# Substitutions in a minibinder against an excisionase-family DNA-binding domain

The starting design is a 77-residue minibinder whose two helices lie along a helical stretch of its target, an excisionase-family DNA-binding domain from Bacillota. All structures and binding effects here are computed rather than measured, and they may be mistaken.

Target sequence: MNEDLLKELNDNIKELTGIIKKISQEVFTAKEAAEYLRIGYDTILRLTRIGQIEYVANGNNYVYKKEFLDKWLDKNRKGDIR

Starting binder sequence: SEEERRKERALFRIHRDPHRLAREVARIERKSIRTVEAAAAGDSDGYRERLARLLRKTKRIKAQLEALAAELKALNQ

The two are predicted to dock like this:
């Protein structure tokens, strides 16, 4: 009886951790986005300010959809980087 | 536009809420461990009730995560 309850609780904890990880890989902070793009934190902030990377802001907090970062990578991989 | 604002708010929740919910899950895990350790040490008062409360919290968190995942799927359509 109590073993079933504990097992269900532990199973749910594992499931929730996996779901959280999956959702978190689709939306990034500026620090996470810098790591994803393999560039400096100050660099992504500069690129964001000059309109080179799409973002969503709420006050001082910037977030990036994975597709925004992938678009920037694709644009810059296609070779007009000087 | 009102639709763009709704999408922006949803995206911010999709970023913010998983971090808050991860902290809640970590607290639930710590409380579960302490509950089991107390019982192993001879203090099993309220053991079943404590685990049941933690389990109910995980179900509420799951519902919130499923709602966030559905919002993310809709934004990517």
């Amino acid at each position: 009886m109590n073993e079933d309850l504990l097992k269900e609780l532990n199973d749910n904890i594992k499931e929730l951790t996996g779901i959280i990880k999956k959702i978190s890989q689709e939306v990034f902070t500026a620090k996470e986005a810098a790591e994803y793009l393999r560039i400096g934190y100050d660099t992504i902030l500069r690129l964001t300010r000059i309109g080179q990377i799409e973002y969503v802001a709420n006050g001082n907090n910037y977030v990036y959809k994975k597709e925004f970062l992938d678009k920037w990578l694709d644009k810059n991989r296609k070779g007009d980087i000087r | 536009s009102e639709e763009e604002r709704r999408k922006e708010r949803a995206l911010f929740r999709i970023h913010r809420d998983p971090h808050r919910l991860a902290r809640e899950v970590a607290r639930i895990e710590r409380k579960s461990i302490r509950t089991v350790e107390a019982a192993a040490a001879g203090d099993s008062d309220g053991y079943r009730e404590r685990l049941a409360r933690l389990l109910r919290k995980t179900k509420r968190i799951k519902a919130q995560l499923e709602a966030l995942a559905a919002e993310l799927k809709a934004l990517n359509q």

Binder V25, I28 and V36 on helix 1, with L51, L54, L55, I61 and L65 on helix 2, cover a hydrophobic stripe running from target L5 to I20. Alongside it, binder T58, K59 and K62 make polar contacts with target N12, E8 and E15, respectively. The early part of helix 1 reaches the target's V27 loop and the strands bearing V56 and V63. Each round modifies the best design so far, called the parent.

Round 1. The substitutions are I28→V and A52→F. Binder I28 rests against target I13, while A52 only grazes target L5. Once both are introduced, the predicted interaction stays much the same, and the parent is kept. V28 still meets target I13 and F52 settles against target L5, but the added contact brings the pair no evident gain.

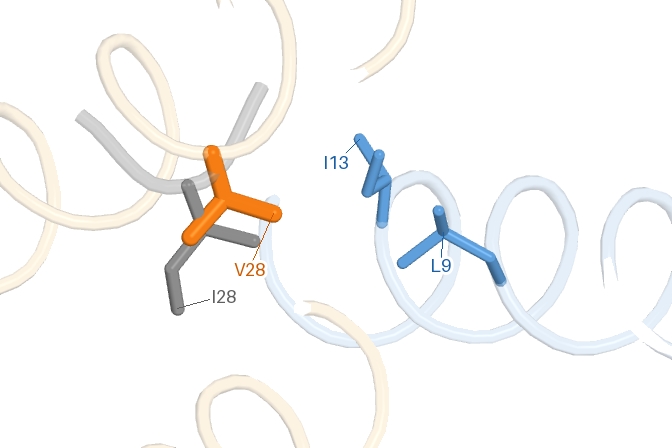
I28→V near target L9 and I13, with the old side chain gray, the new one orange and target residues blue. Here and below, any dashes link polar atoms that lie close in one sampled model; only those that persist from model to model count as bonds in the text.

Round 2. L11→V shortens a side chain that touches target V27, V56, V63 and K65. According to the prediction, the binder is no better or worse at holding the target, so L11 stays. V11 keeps only target V56 and V63, while binder H15 gains contact with target F28 and a hydrogen bond to target E32, which may offset the loss.

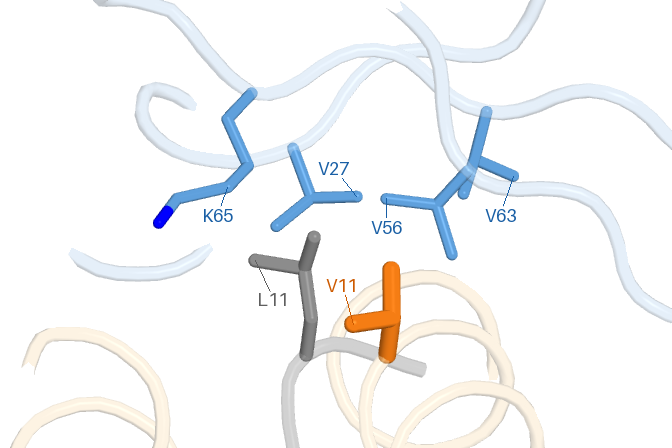
L11→V with target V27, V56, V63 and K65.

Round 3. H15→N and K59→Y come together. Binder H15 lies against target T29 and V63, and K59 forms a salt bridge with target E8. Carrying both, the binder is predicted to bind better and becomes the parent. N15 touches target V27 and V63 and hydrogen-bonds to the target's V27 backbone and E32. Y59 leans on target E8 and hydrogen-bonds to it. A compact amide may suit the loop's polar groups, though this round alone cannot divide the credit.

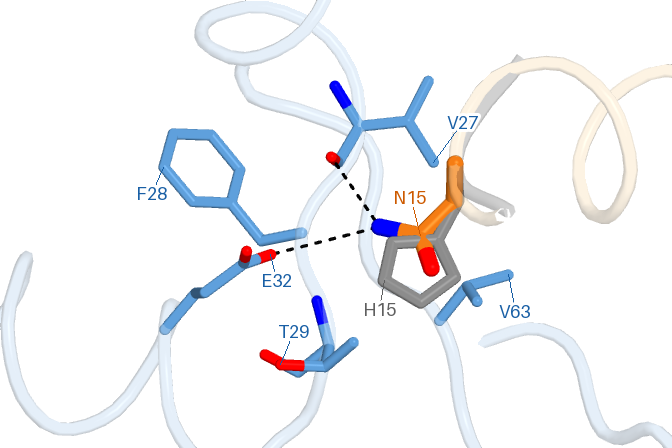
H15→N with target V27, F28, T29, E32 and V63.

Round 4. L55→N puts an amide in place of a leucine lying against target E8 and L9. It is predicted to be neutral for binding and is not kept. N55 retains both neighbors and hydrogen-bonds to the target's L5 backbone and N12, and binder Y59 also bonds to target N12. The new bonds may only repay the cost of taking a polar group out of water.

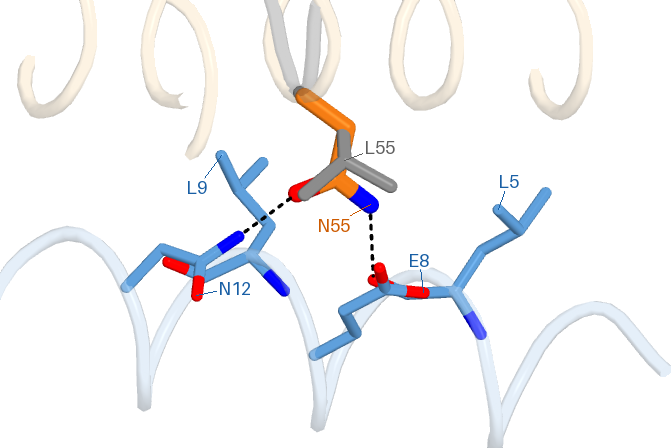
L55→N with target L5, E8, L9 and N12.

Round 5. L21→W enlarges a residue that just brushes target I20. With tryptophan in place, the modelled interaction is about as strong as before, and L21 stays. W21 sits against target I20, binder F12 reaches target Y62, and binder A69 meets target I23. Binder E66 also nears target E15, and repulsion between these acids may cancel the extra packing.

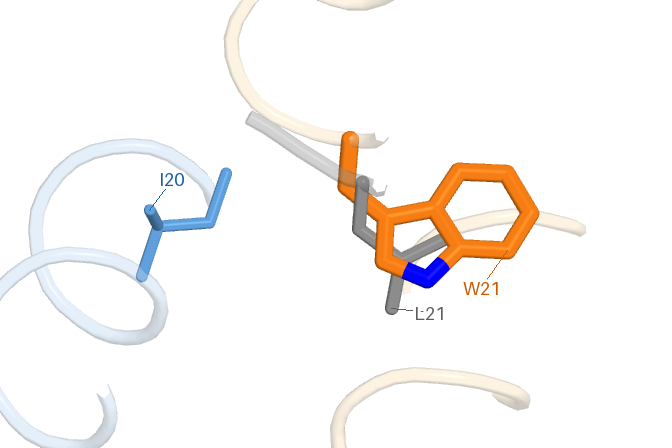
L21→W beside target I20.

Round 6. N15→K replaces the amide that bonds to the target's V27 backbone and E32 and touches its V63. The prediction makes this binder worse at holding the target, so N15 stays. K15 forms a salt bridge with target E32 and still touches V27, but the backbone bond and V63 contact disappear, as does the packing of binder Y59 against target E8. A charge pair apparently cannot replace the fit of the shorter side chain.

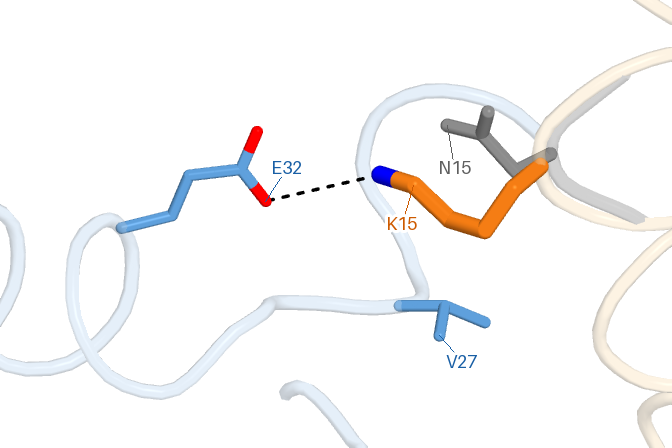
N15→K with target V27 and E32, the old binder overlaid on the new pose.

Round 7. Y59→K restores the original lysine where tyrosine touches and hydrogen-bonds to target E8. Carrying it, the binder is expected to bind like the parent, which keeps Y59. The salt bridge to target E8 returns, so either way of engaging that acid seems adequate. This variant differs from the start only by H15→N, which points to that substitution as the source of the gain in round 3.

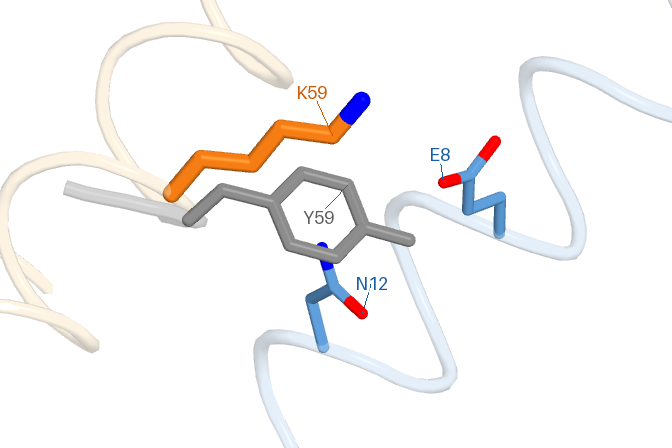
Y59→K with target E8 and N12.

Round 8. E29→A trims a glutamate that rests on target I13. Applied to this binder, it is predicted to be neutral, and E29 remains. A29 still touches target I13, suggesting that the contact needs only the base of the side chain and not its charge.

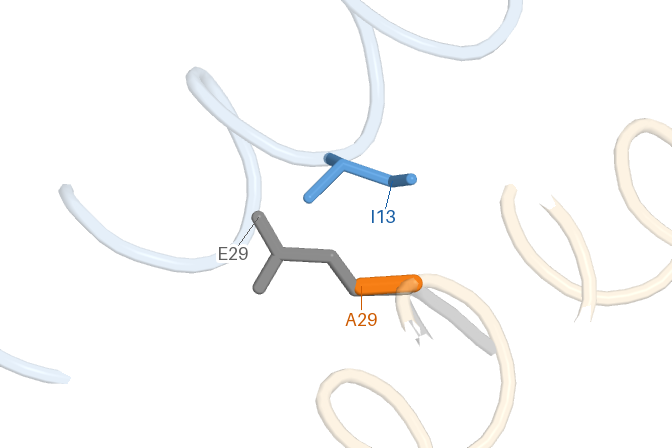
E29→A beside target I13.

Round 9. I14→E is paired with T58→I. Binder I14 contacts target V27, while T58 touches target N12 and L16 and hydrogen-bonds to the former. Once both are introduced, the predicted interaction weakens greatly, and neither is kept. E14 has no stable target contact, and I58 touches target N12, I13 and L16 without the hydrogen bond. Binder N15 loses its hold on target V27 and binder L11 leaves target K65, although binder H19 meets target T29. The disturbed loop contacts, the missing threonine hydroxyl or both could be responsible.

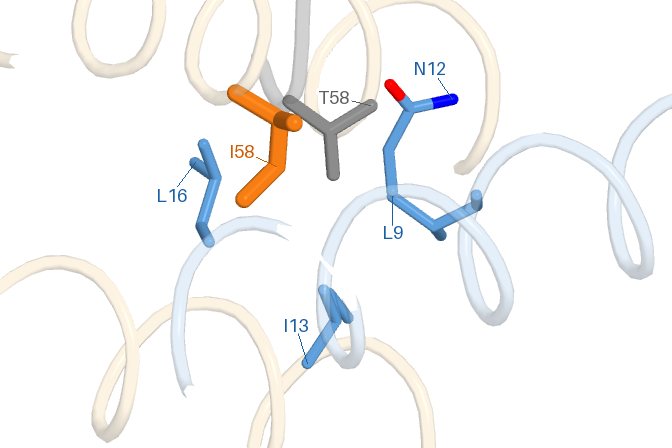
T58→I with target L9, N12, I13 and L16.

Round 10. L65→F places an aromatic ring where leucine meets target L16, I19 and I20. According to the prediction, the binder holds the target less well, so L65 stays. F65 keeps those neighbors and adds target I23, while binder N15 loses its hydrogen bond to target E32. The rigid ring may fit the stripe less comfortably, but the contacts give no clear explanation.

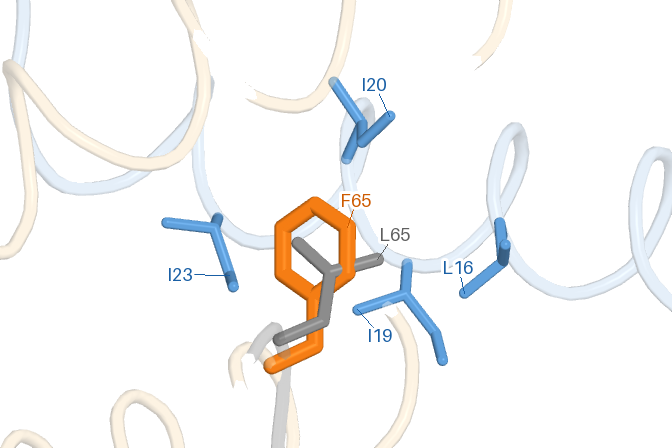
L65→F with target L16, I19, I20 and I23.

Round 11. F12→I replaces a ring that, in the parent, lies across target V56, A57, N58 and V63. With isoleucine, the binder is predicted to bind better and becomes the new parent. I12 touches only target V56 and N58, and binder N15 again loses its bond to target E32, so that bond appears dispensable. A smaller, branched residue may sit more easily against the strands, though the contacts alone do not account for the gain.

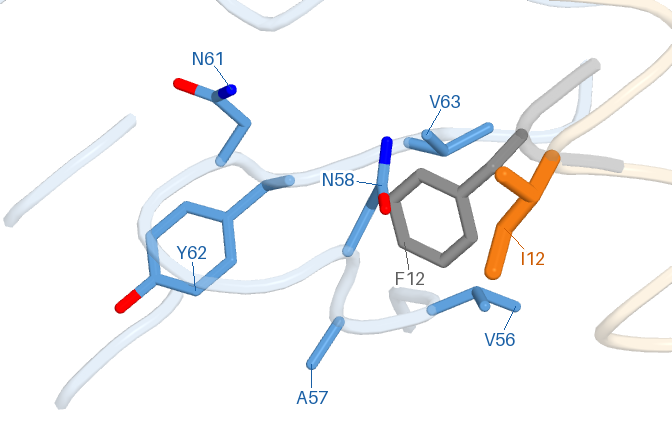
F12→I with target V56, A57, N58, N61, Y62 and V63.

Round 12. K62→R changes a lysine that lies against target E15 and L16 and forms a salt bridge with the glutamate. The substitution is predicted to be neutral for binding and is set aside. R62 preserves the salt bridge and the contact with target L16, so the two basic residues probably do the same job.

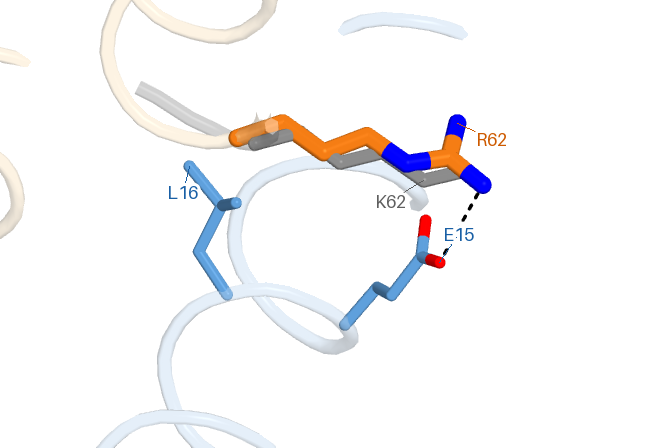
K62→R with target E15 and L16.

Round 13. I28→T makes a residue resting on target I13 smaller and more polar. Once it is introduced, the computed interaction persists essentially unaltered, and I28 stays. T28 only skims target L9 and I13. Together with the valine in round 1, this suggests that the position contributes little.

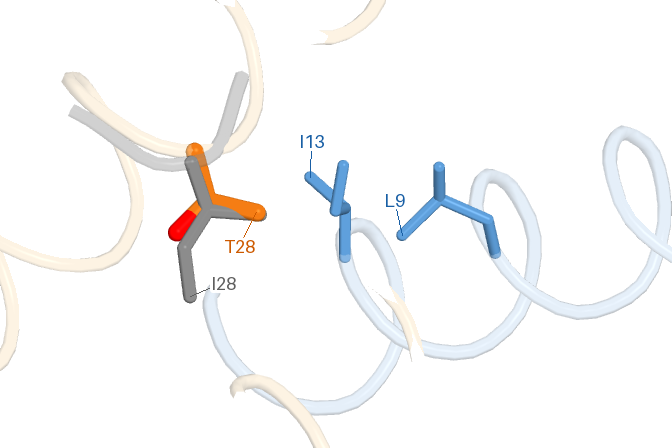
I28→T with target L9 and I13.

Round 14. V36→Y enlarges a side chain in contact with target L6. In the prediction, the binder holds the target about as well as before, and V36 remains. Y36 meets the same leucine and finds no new partner, perhaps because extra bulk at this end of the stripe points into solvent.

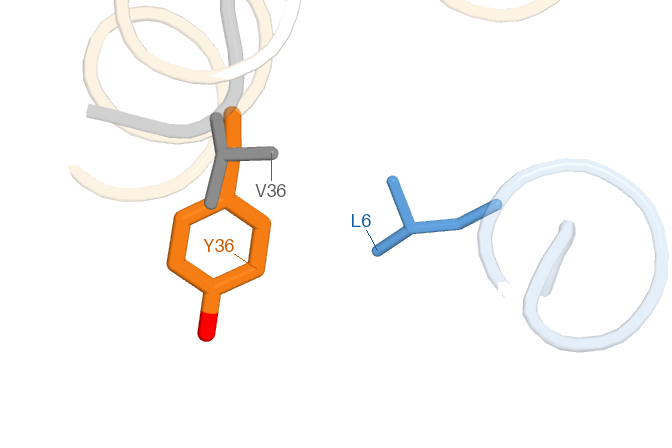
V36→Y beside target L6.

Round 15. K62→I removes the charge from the residue that pairs with target E15 and touches target L16. Carrying it, the binder is expected to bind like the parent, which is retained. I62 lies against target N12 and L16 with no salt bridge. Binder E66 approaches target E15, and binder I28 leaves target I13. Lysine, arginine and isoleucine all reach target L16, so that contact may matter more than the charge.

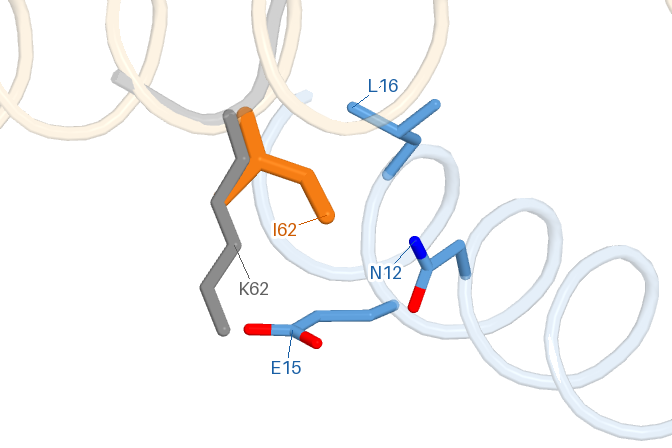
K62→I with target N12, E15 and L16.

Round 16. K62→R now comes with L75→I. Binder K62 engages target E15 and L16, while L75 scarcely reaches target K65. The pair is predicted to be neutral and is not carried forward. R62 behaves as in round 12, I75 remains marginal, and binder L11 loses contact with target K65. Both substitutions seem too conservative to alter much.

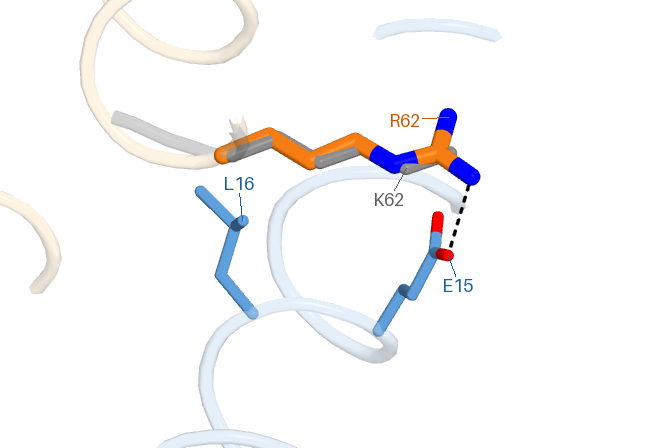
K62→R in the paired variant, with target E15 and L16.

Round 17. P18→S replaces a proline in helix 1 that touches target I23. Once serine is introduced, the predicted interaction strengthens, and this design becomes the parent. S18 keeps the contact, and binder A69 joins it on target I23. However, binder L11 and I14 leave target V27, binder N76 loses its hydrogen bond to target K65, and binder E66 nears the like-charged target E15. These mixed changes do not explain the gain. Proline constrains a helix, so removing it may let the binder settle more favorably.

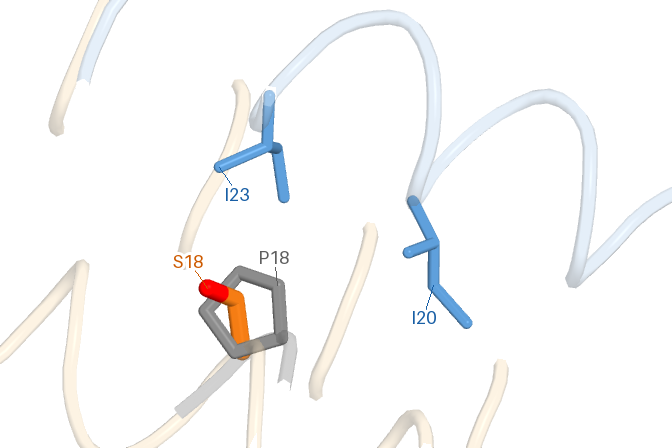
P18→S with target I20 and I23.

The best design overall comes from round 17 and carries F12→I, H15→N, P18→S and K59→Y. It is predicted to bind far better than the starting design, and its interface is modelled with confidence.

Final binder sequence: SEEERRKERALIRINRDSHRLAREVARIERKSIRTVEAAAAGDSDGYRERLARLLRKTYRIKAQLEALAAELKALNQ

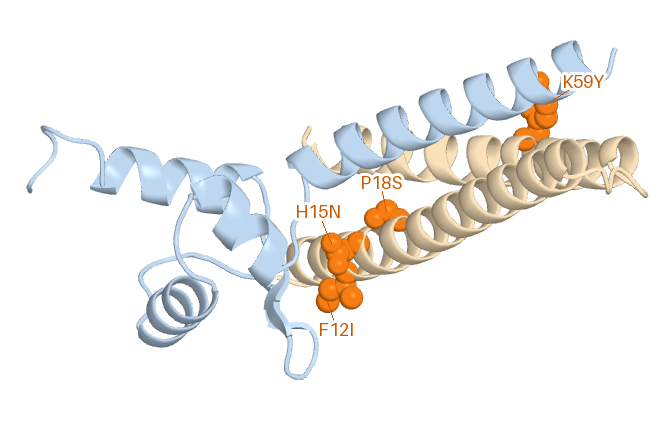
The final complex, with the target pale blue, the binder pale orange and side chains that differ from the start as orange spheres.

For this target, the predictions favor a binder that covers the helical stripe with mostly aliphatic side chains. Binder L51, L54 and L55 cover target L5, L6 and L9, while binder V25, I61 and L65 converge on target L16. Most of these are untested by substitution, but leucine is preferred to phenylalanine at position 65, and position 55 tolerates asparagine. Beside the stripe, binder T58 hydrogen-bonds to target N12, position 59 accepts lysine or tyrosine, and position 62 accepts lysine, arginine or isoleucine.

The predicted gains cluster early in binder helix 1: isoleucine at 12 against the strands, asparagine at 15 beside target V27 and V63, and serine rather than proline at 18. The hydrogen bonds first seen for N15 are absent from the final model, so its compact size may count as much as its polarity. The predictions argue against lysine at 15 and strongly against combining glutamate at 14 with isoleucine at 58. Large aromatics at binder positions 21, 36 and 52 bring no evident benefit, suggesting that fit matters more here than added bulk.